# Designing a minibinder against a Roseobacteraceae acetyltransferase

An arginine projecting from a helix is the landmark of this site on a putative acetyltransferase from Roseobacteraceae. Next to that helix runs the target's N-terminal strand, with backbone groups available for pairing.

Target sequence: MIAISIRKGDPLSADGRRLLEASQAYLRSLYPPEDNYFLSIEALADPSITFLIAYDDTAALGCVALADKGEYGEVKSLWVDPNTRGKSVGAALMETLEGRARARKLKMLKLETGDTLHAAHRLYKRVGYTICGPFGDYREGPHSVFMEKALA

Starting 86-residue binder: NDDKNRTTVTLEDDDDDDNKVEIVLYRDDDDDDGEYKYAILKYGDFEKEIDIDDFLSFDVKDFGEFSEEEEDFIEAALRVARLFLR

Predicted complex (target, then binder):
């Protein structure tokens, strides 16, 4: 039996910290601090952010955050545990996040991702994101790719 | 039990963990490489067995029983479950 449960979680919980610290350590190994835009774990606890964790029973497999920016939702902190064998955990997190965005009546999702994160690019394209320009306070930079998805 | 015979997807509401959508995809018990045969969708008192041939086109709006919020929630679970079809 394969089981996946996705629910709102606490970025400050043991599971949240483990996943987010792994994600942040990975990104620091790839990019200098000025080219990383991930939020601190404390910032992810803000009420405008919906933090989702995927579980197989009690084992936390991955996470993602939806930040409500009013005119659009921003996708932050997508991470899937490298030892996870589930094929679709990242996609399942993204589809669940999209459901939350629709429930909040958001019409657009946007994200920034690193230029060398090819697996993430493939995932985002698979779930319907297309490349766009910088948004909000982001500027164009040598290591940033921006993507968006219109919600019906 | 064989981990690949069934796939269970559960989405829980942010504020009420009793408010959840559960979808179970079933194969034959000894057919790990076979196609799923049917799904069972549960949400509150609503329970529906859906032939796998109808699962991709299944639309909860056809029942007229749910608020827009509930429809969106069930549709999110359906989209997640469809990711696991082989």
């Amino acid at each position: 039996m394969i089981a996946i449960s996705i629910r709102k979680g606490d970025p400050l919980s043991a599971d949240g910290r483990r996943l987010l610290e792994a994600s942040q350590a990975y990104l620091r190994s790839l990019y200098p601090p000025e080219d990383n835009y991930f939020l601190s774990i404390e910032a992810l606890a803000d009420p405008s952010i919906t933090f989702l964790i995927a579980y197989d029973d009690t084992a936390a497999l991955g996470c993602v955050a939806l930040a409500d920016k009013g005119e659009y939702g921003e996708v932050k902190s997508l991470w899937v545990d490298p030892n996870t064998r589930g094929k679709s955990v990242g996609a399942a997190l993204m589809e669940t996040l999209e459901g939350r965005a629709r429930a909040r009546k958001l019409k657009m999702l946007k994200l920034e991702t690193g230029d060398t994160l090819h697996a993430a690019h493939r995932l985002y394209k698979r779930v319907g994101y297309t490349i766009c320009g910088p948004f909000g306070d982001y500027r164009e930079g040598p290591h940033s790719v921006f993507m968006e998805k219109a919600l019906a | 039990n064989d981990d690949k015979n069934r796939t269970t997807v559960t989405l829980e509401d942010d504020d009420d963990d009793d408010n959840k959508v559960e979808i179970v995809l079933y194969r034959d018990d000894d057919d790990d490489d076979g196609e799923y045969k049917y799904a069972i969708l549960k949400y509150g008192d609503f329970e529906k067995e859906i032939d796998i041939d109808d699962f991709l086109s299944f639309d909860v709006k056809d029942f007229g029983e749910f608020s827009e919020e509930e429809e969106d929630f069930i549709e999110a679970a359906l989209r997640v479950a469809r990711l696991f079809l082989r």

The binder's first strand pairs with target Ile2, Ile4 and Ile6, the loop after it reaches the arginine, Arg100, and its second helix lies against the target helix carrying Ala91, Ala92 and Glu95. All structures and binding effects here come from computation, and none is measured.

## The paired strand and the helix beside it

The first replacement is Thr7→Leu in the binder's strand, where threonine only grazes target Ile2. Per the model, binding moves upward from the starting design. Leucine rests against target Met1, Ile2 and Ala3, and binder Phe84 now reaches Met1, although binder Leu11 loses target Ile6 and binder Glu68 loses its salt bridge to target Lys105. A larger nonpolar side chain probably covers this greasy terminus better. Leu7 is carried forward.

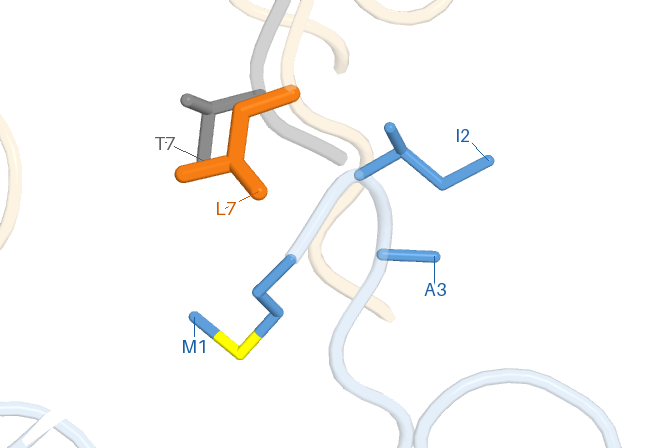
Thr7→Leu beside target Met1, Ile2 and Ala3, with the old side chain gray, the new one orange and target residues blue. Each close-up shows one of several predicted models, with close polar atoms joined by dashes; the text goes by what most predictions agree on, which may be fewer bonds.

Val80→Asn changes a binder helix residue that sits against target Ala92. The short version: likely much worse binding than the best design so far. The model finds no reliable docked arrangement, so there are no new contacts to inspect. Burying a polar amide against a methyl group may be too costly. Val80 stays.

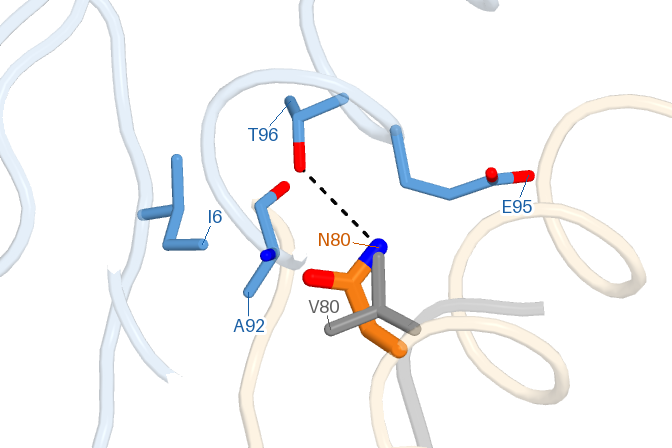
Val80→Asn with target Ile6, Ala92, Glu95 and Thr96.

Leu7→Glu puts a charge where the binder's leucine covers target Met1, Ile2 and Ala3. The variant's predicted grip loosens sharply, and the complex cannot be placed with confidence. Those nonpolar side chains offer a carboxylate little in exchange for the water it would shed, which may explain the drop. Leu7 stays.

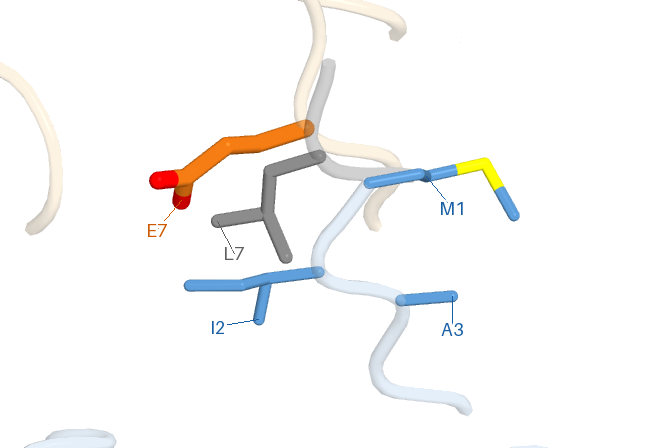
Leu7→Glu with target Met1, Ile2 and Ala3.

Thr8→Leu alters the next binder residue, which lies against target Ala3 and makes backbone hydrogen bonds with Ile2 and Ile4. The computed binding verdict: greatly worsened. Leucine keeps these interactions and adds target Met1, and binder Asp3 gains a backbone bond to Met1. However, binder Leu7 loses Met1 and Ala3, and binder Phe84 loses Met1. The longer side chain seems to disturb its neighbors' packing, so Thr8 stays.

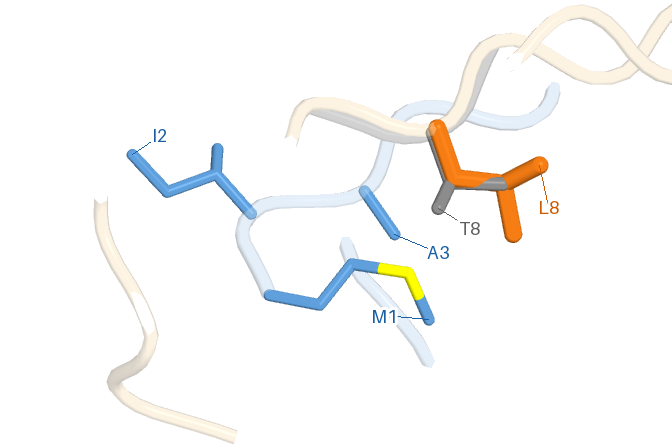
Thr8→Leu with target Met1, Ile2 and Ala3.

Leu83→Ala shortens a binder helix residue spanning target Ala91, Ala92 and Glu95. Modelled binding moves downward relative to the best design so far. Of those partners alanine keeps only Ala91, while gaining a backbone hydrogen bond to target Ser88. Binder Val80 picks up target Thr96, but the strand loses packing on target Ala3 and Ile4 and a backbone bond to Ile6. Leucine's bulk probably helps seat both helix and strand, and it stays.

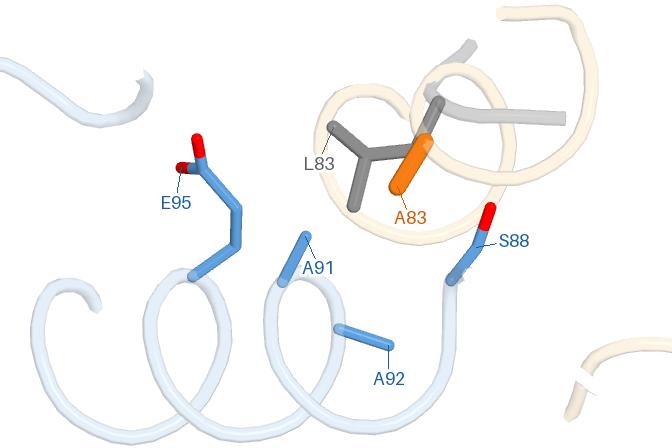
Leu83→Ala with target Ser88, Ala91, Ala92 and Glu95.

## Binder loops and strand side chains

Asp14→Gln neutralizes the binder loop residue that leans on target Lys8 and Arg100 and forms a salt bridge with the latter. In short, binding is likely worse. Glutamine still touches Lys8 but no longer engages Arg100. Losing the charge pair is the simplest explanation, and Asp14 stays.

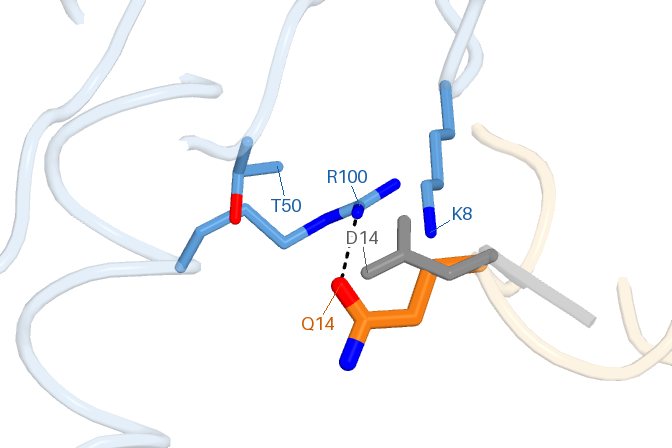
Asp14→Gln with target Lys8, Thr50 and Arg100.

Arg86→Tyr replaces the binder's last residue, which has no lasting contact with the target. The modelled grip neither tightens nor loosens. Tyrosine finds no consistent partner either, so this position appears to lie outside the working interface. The replacement is not kept.

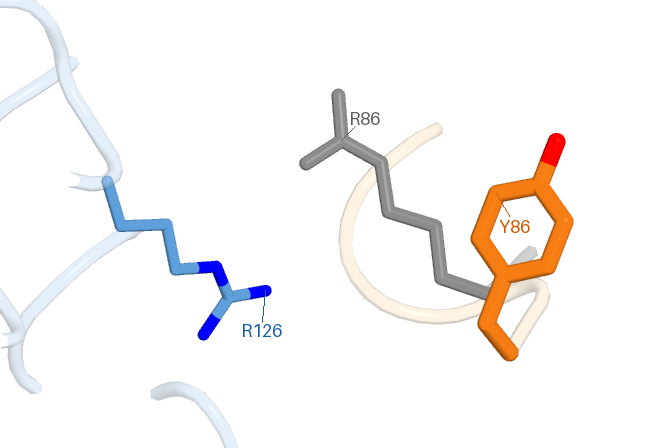
Arg86→Tyr with target Arg126.

Leu7→Tyr tries an aromatic ring where the binder's leucine meets target Met1, Ile2 and Ala3. The predicted verdict on binding: steady. Tyrosine trades Met1 for target Ile4, while binder Thr8 loses Ala3 and binder Phe84 loses Met1. The ring probably supplies comparable nonpolar cover, which glutamate could not. With no clear gain, Leu7 stays.

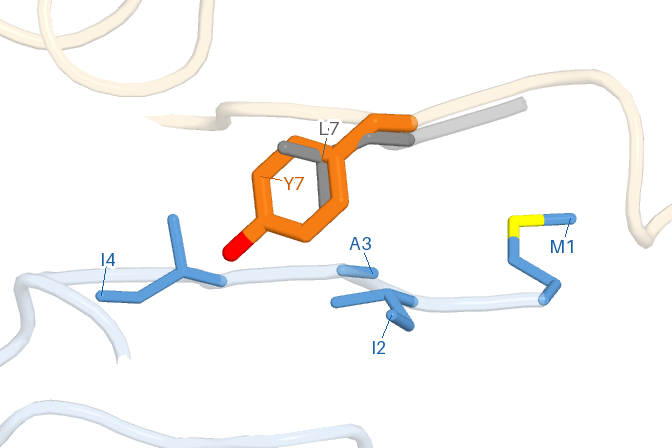
Leu7→Tyr with target Met1, Ile2, Ala3 and Ile4.

Asp14→Glu keeps the charge but lengthens the binder side chain that meets target Lys8 and Arg100. According to the model, binding moves downward. Glutamate leaves both, hydrogen bonding to target Thr50 and forming a salt bridge with Arg104, and binder Leu7 loses target Met1. Together with the glutamine variant, this suggests that the Arg100 pairing needs aspartate's short reach as well as its charge. Asp14 stays.

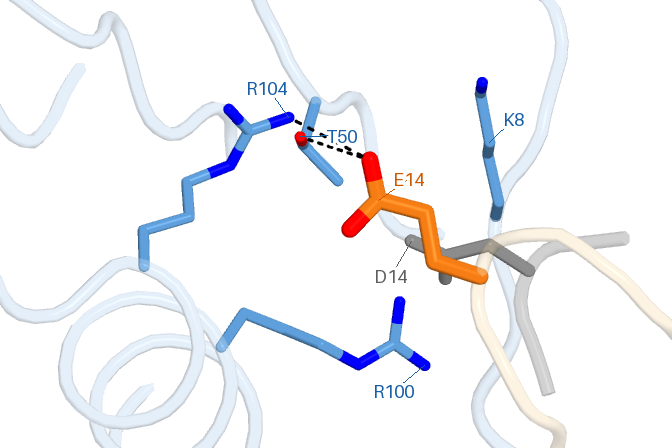
Asp14→Glu with target Lys8, Thr50, Arg100 and Arg104.

Thr10→Trp enlarges a binder strand residue that sits against target Ser5 and makes backbone hydrogen bonds with Ile4 and Ile6. The upshot is likely much worse binding. No dependable bound structure emerges. A bulky indole in the middle of the pairing may keep the two backbones from lining up, and Thr10 stays.

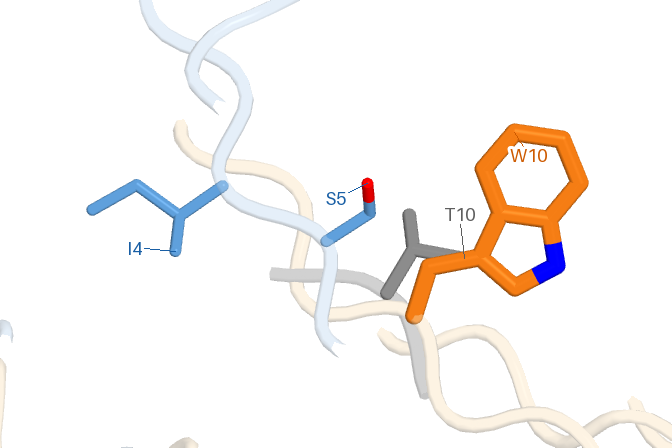
Thr10→Trp with target Ile4 and Ser5.

## The end of the binder helix and the strand pairing

Phe84→Tyr adds a hydroxyl to the binder ring nestled among target Met1, Ile4, Ser88 and Ala92. The computed grip is about as tight as before. Tyrosine keeps all but Ala92, while binder Thr8 loses packing on target Ala3 and binder Asp14 on Arg100. The ring seems to do the work, with the hydroxyl merely tolerated. Phe84 stays.

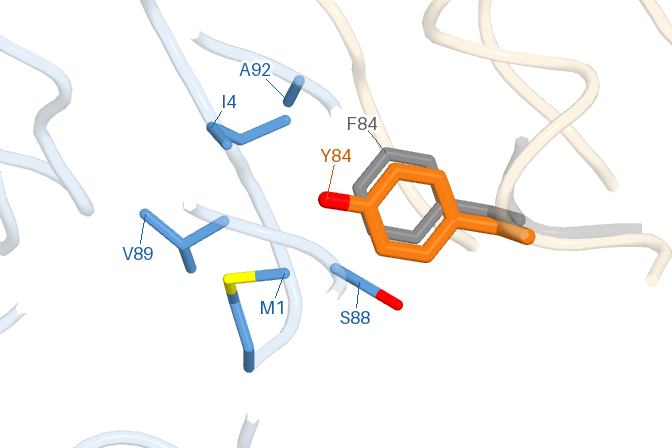
Phe84→Tyr with target Met1, Ile4, Ser88, Val89 and Ala92.

Leu83→Gly removes the binder side chain covering target Ala91, Ala92 and Glu95. The modelled verdict: binding is much worsened. This time the model cannot settle on a complex. Glycine gives up even the packing that alanine retained and tends to destabilize helices, so both effects may contribute. Leu83 stays.

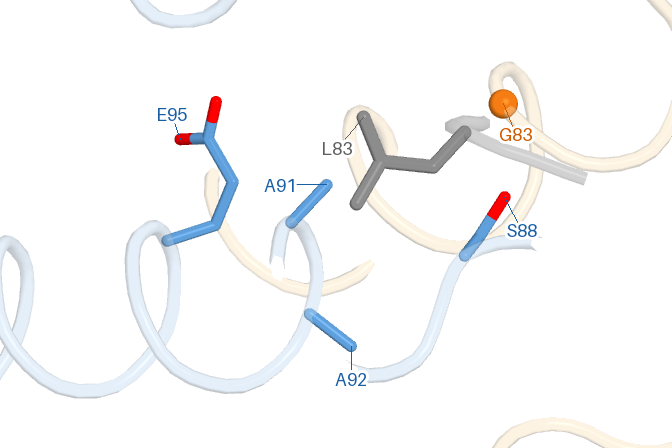
Leu83→Gly with target Ser88, Ala91, Ala92 and Glu95.

Thr8→Lys puts a long, charged side chain on the binder residue that touches target Ala3 and pairs with Ile2 and Ile4. Predicted binding moves steeply downward. Lysine keeps these contacts, and the visible loss is binder Leu7's contact with Ala3, too little to explain the drop. Both leucine and lysine lack threonine's β-branch, which favors an extended backbone, so strand shape may be what matters. Thr8 stays.

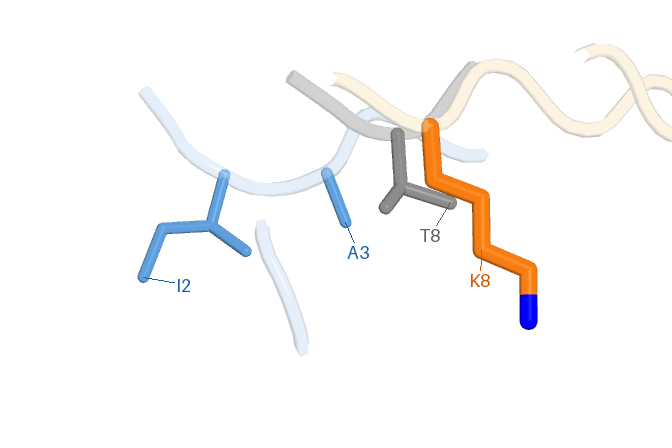
Thr8→Lys with target Ile2 and Ala3.

Glu12→Val changes a binder strand residue that rests on target Arg7, forms a salt bridge with it, and hydrogen bonds through its backbone to Ile6 and Arg100. The short version: likely better binding. Valine gives up the salt bridge, keeps the rest and adds nothing, so the contacts do not explain the gain. Plausibly, an exposed charge pair is worth less than a β-branched residue that steadies the strand. Val12 is carried forward.

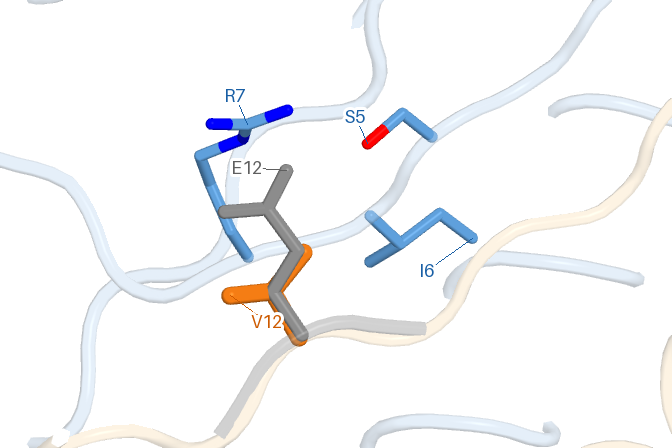
Glu12→Val with target Ser5, Ile6 and Arg7.

## The helix face and the N-terminal loop

Ala76→Asn affects a binder helix residue that just brushes target Gly99. The predicted grip tightens relative to the best design so far. Asparagine donates a hydrogen bond to the backbone of target Glu95, which likely accounts for the gain. Unlike position 80, this spot seems to offer the amide a well-placed partner. Asn76 is carried forward.

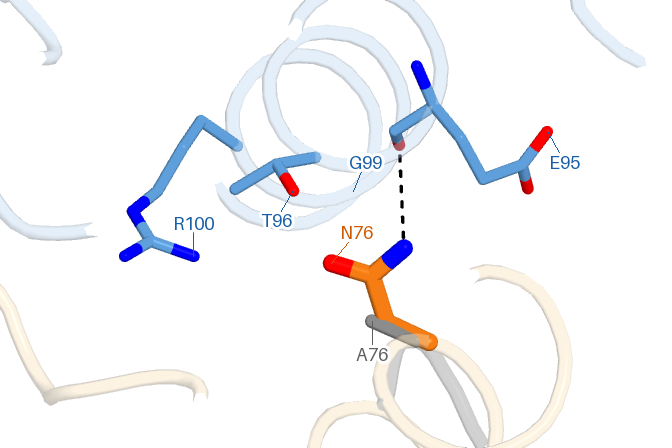
Ala76→Asn with target Glu95, Thr96, Gly99 and Arg100.

Val80→Phe enlarges the binder residue now lying against target Ala92 and Glu95. The computed verdict on binding: worsened. The ring keeps Ala92 and reaches target Ile4 and Ile6, but leaves Glu95. Meanwhile binder Val9 loses Ile4 and binder Phe84 loses Ala92, suggesting that the ring displaces packing already in place. Given the asparagine result, this position seems to need both small size and nonpolar character. Val80 stays.

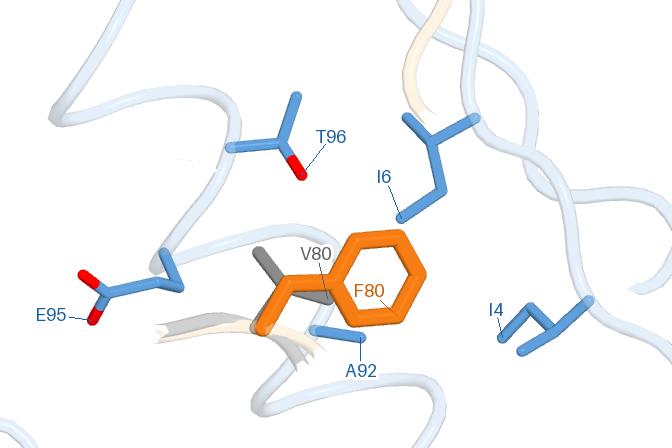
Val80→Phe with target Ile4, Ile6, Ala92, Glu95 and Thr96.

Asp3→Glu lengthens a residue in the binder's N-terminal loop that rests on target Ile2. Per the model, binding moves neither up nor down. Glutamate only skims Ile2, suggesting that this peripheral contact contributes little. Asp3 stays.

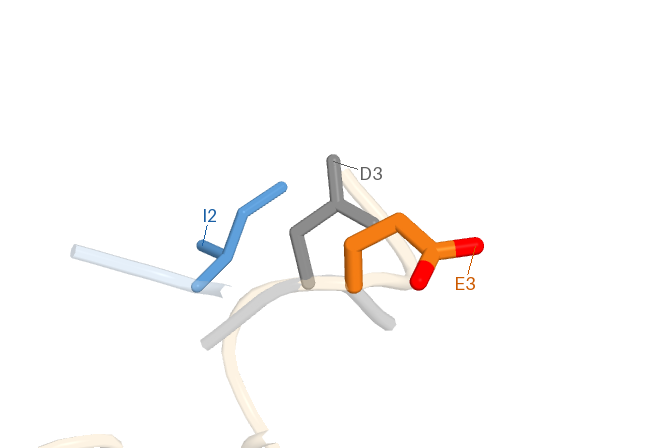
Asp3→Glu with target Ile2.

## The assembled interface

The best design overall combines Thr7→Leu, Glu12→Val and Ala76→Asn. Its interface is modelled with confidence, and it is predicted to bind far better than the starting design.

Final sequence: NDDKNRLTVTLVDDDDDDNKVEIVLYRDDDDDDGEYKYAILKYGDFEKEIDIDDFLSFDVKDFGEFSEEEEDFIENALRVARLFLR

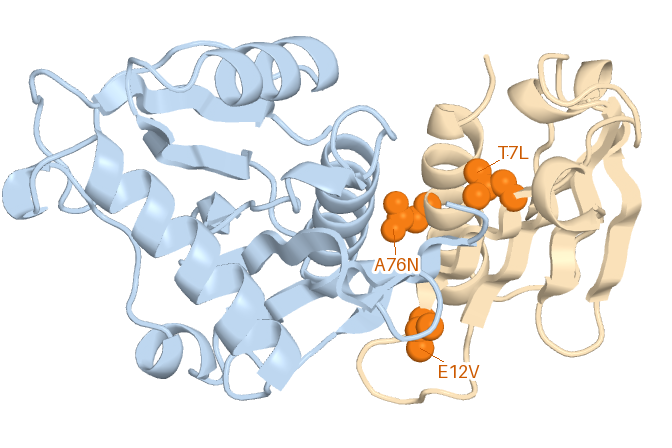
The final complex, with the target pale blue, the binder pale orange and the side chains that differ from the start as orange spheres.

## What this target wants

The predictions favor a binder strand paired with the backbone of target Ile2, Ile4 and Ile6, with compact β-branched residues along it: threonine at binder positions 8 and 10, and valine at 12, even at the cost of a salt bridge. Position 7 needs nonpolar surface to cover the target's N-terminus, and leucine or tyrosine serves. Just past the strand, aspartate at 14 is preferred for reaching target Arg100.

On the binder helix, the model favors valine at 80 and leucine at 83 against the patch around target Ala92, an aromatic ring at 84 beside target Met1 and Ile4, and asparagine at 76 to bond with the Glu95 backbone. Binder Arg79 forms a salt bridge with Glu95, though its contribution is untested. Positions 3 and 86 appear indifferent to the replacements tried.

The changes the predictions warn against are a negative charge at binder position 7, long or bulky side chains at 8 and 10, a longer side chain at 14, a polar or oversized residue at 80, and any shrinking of 83.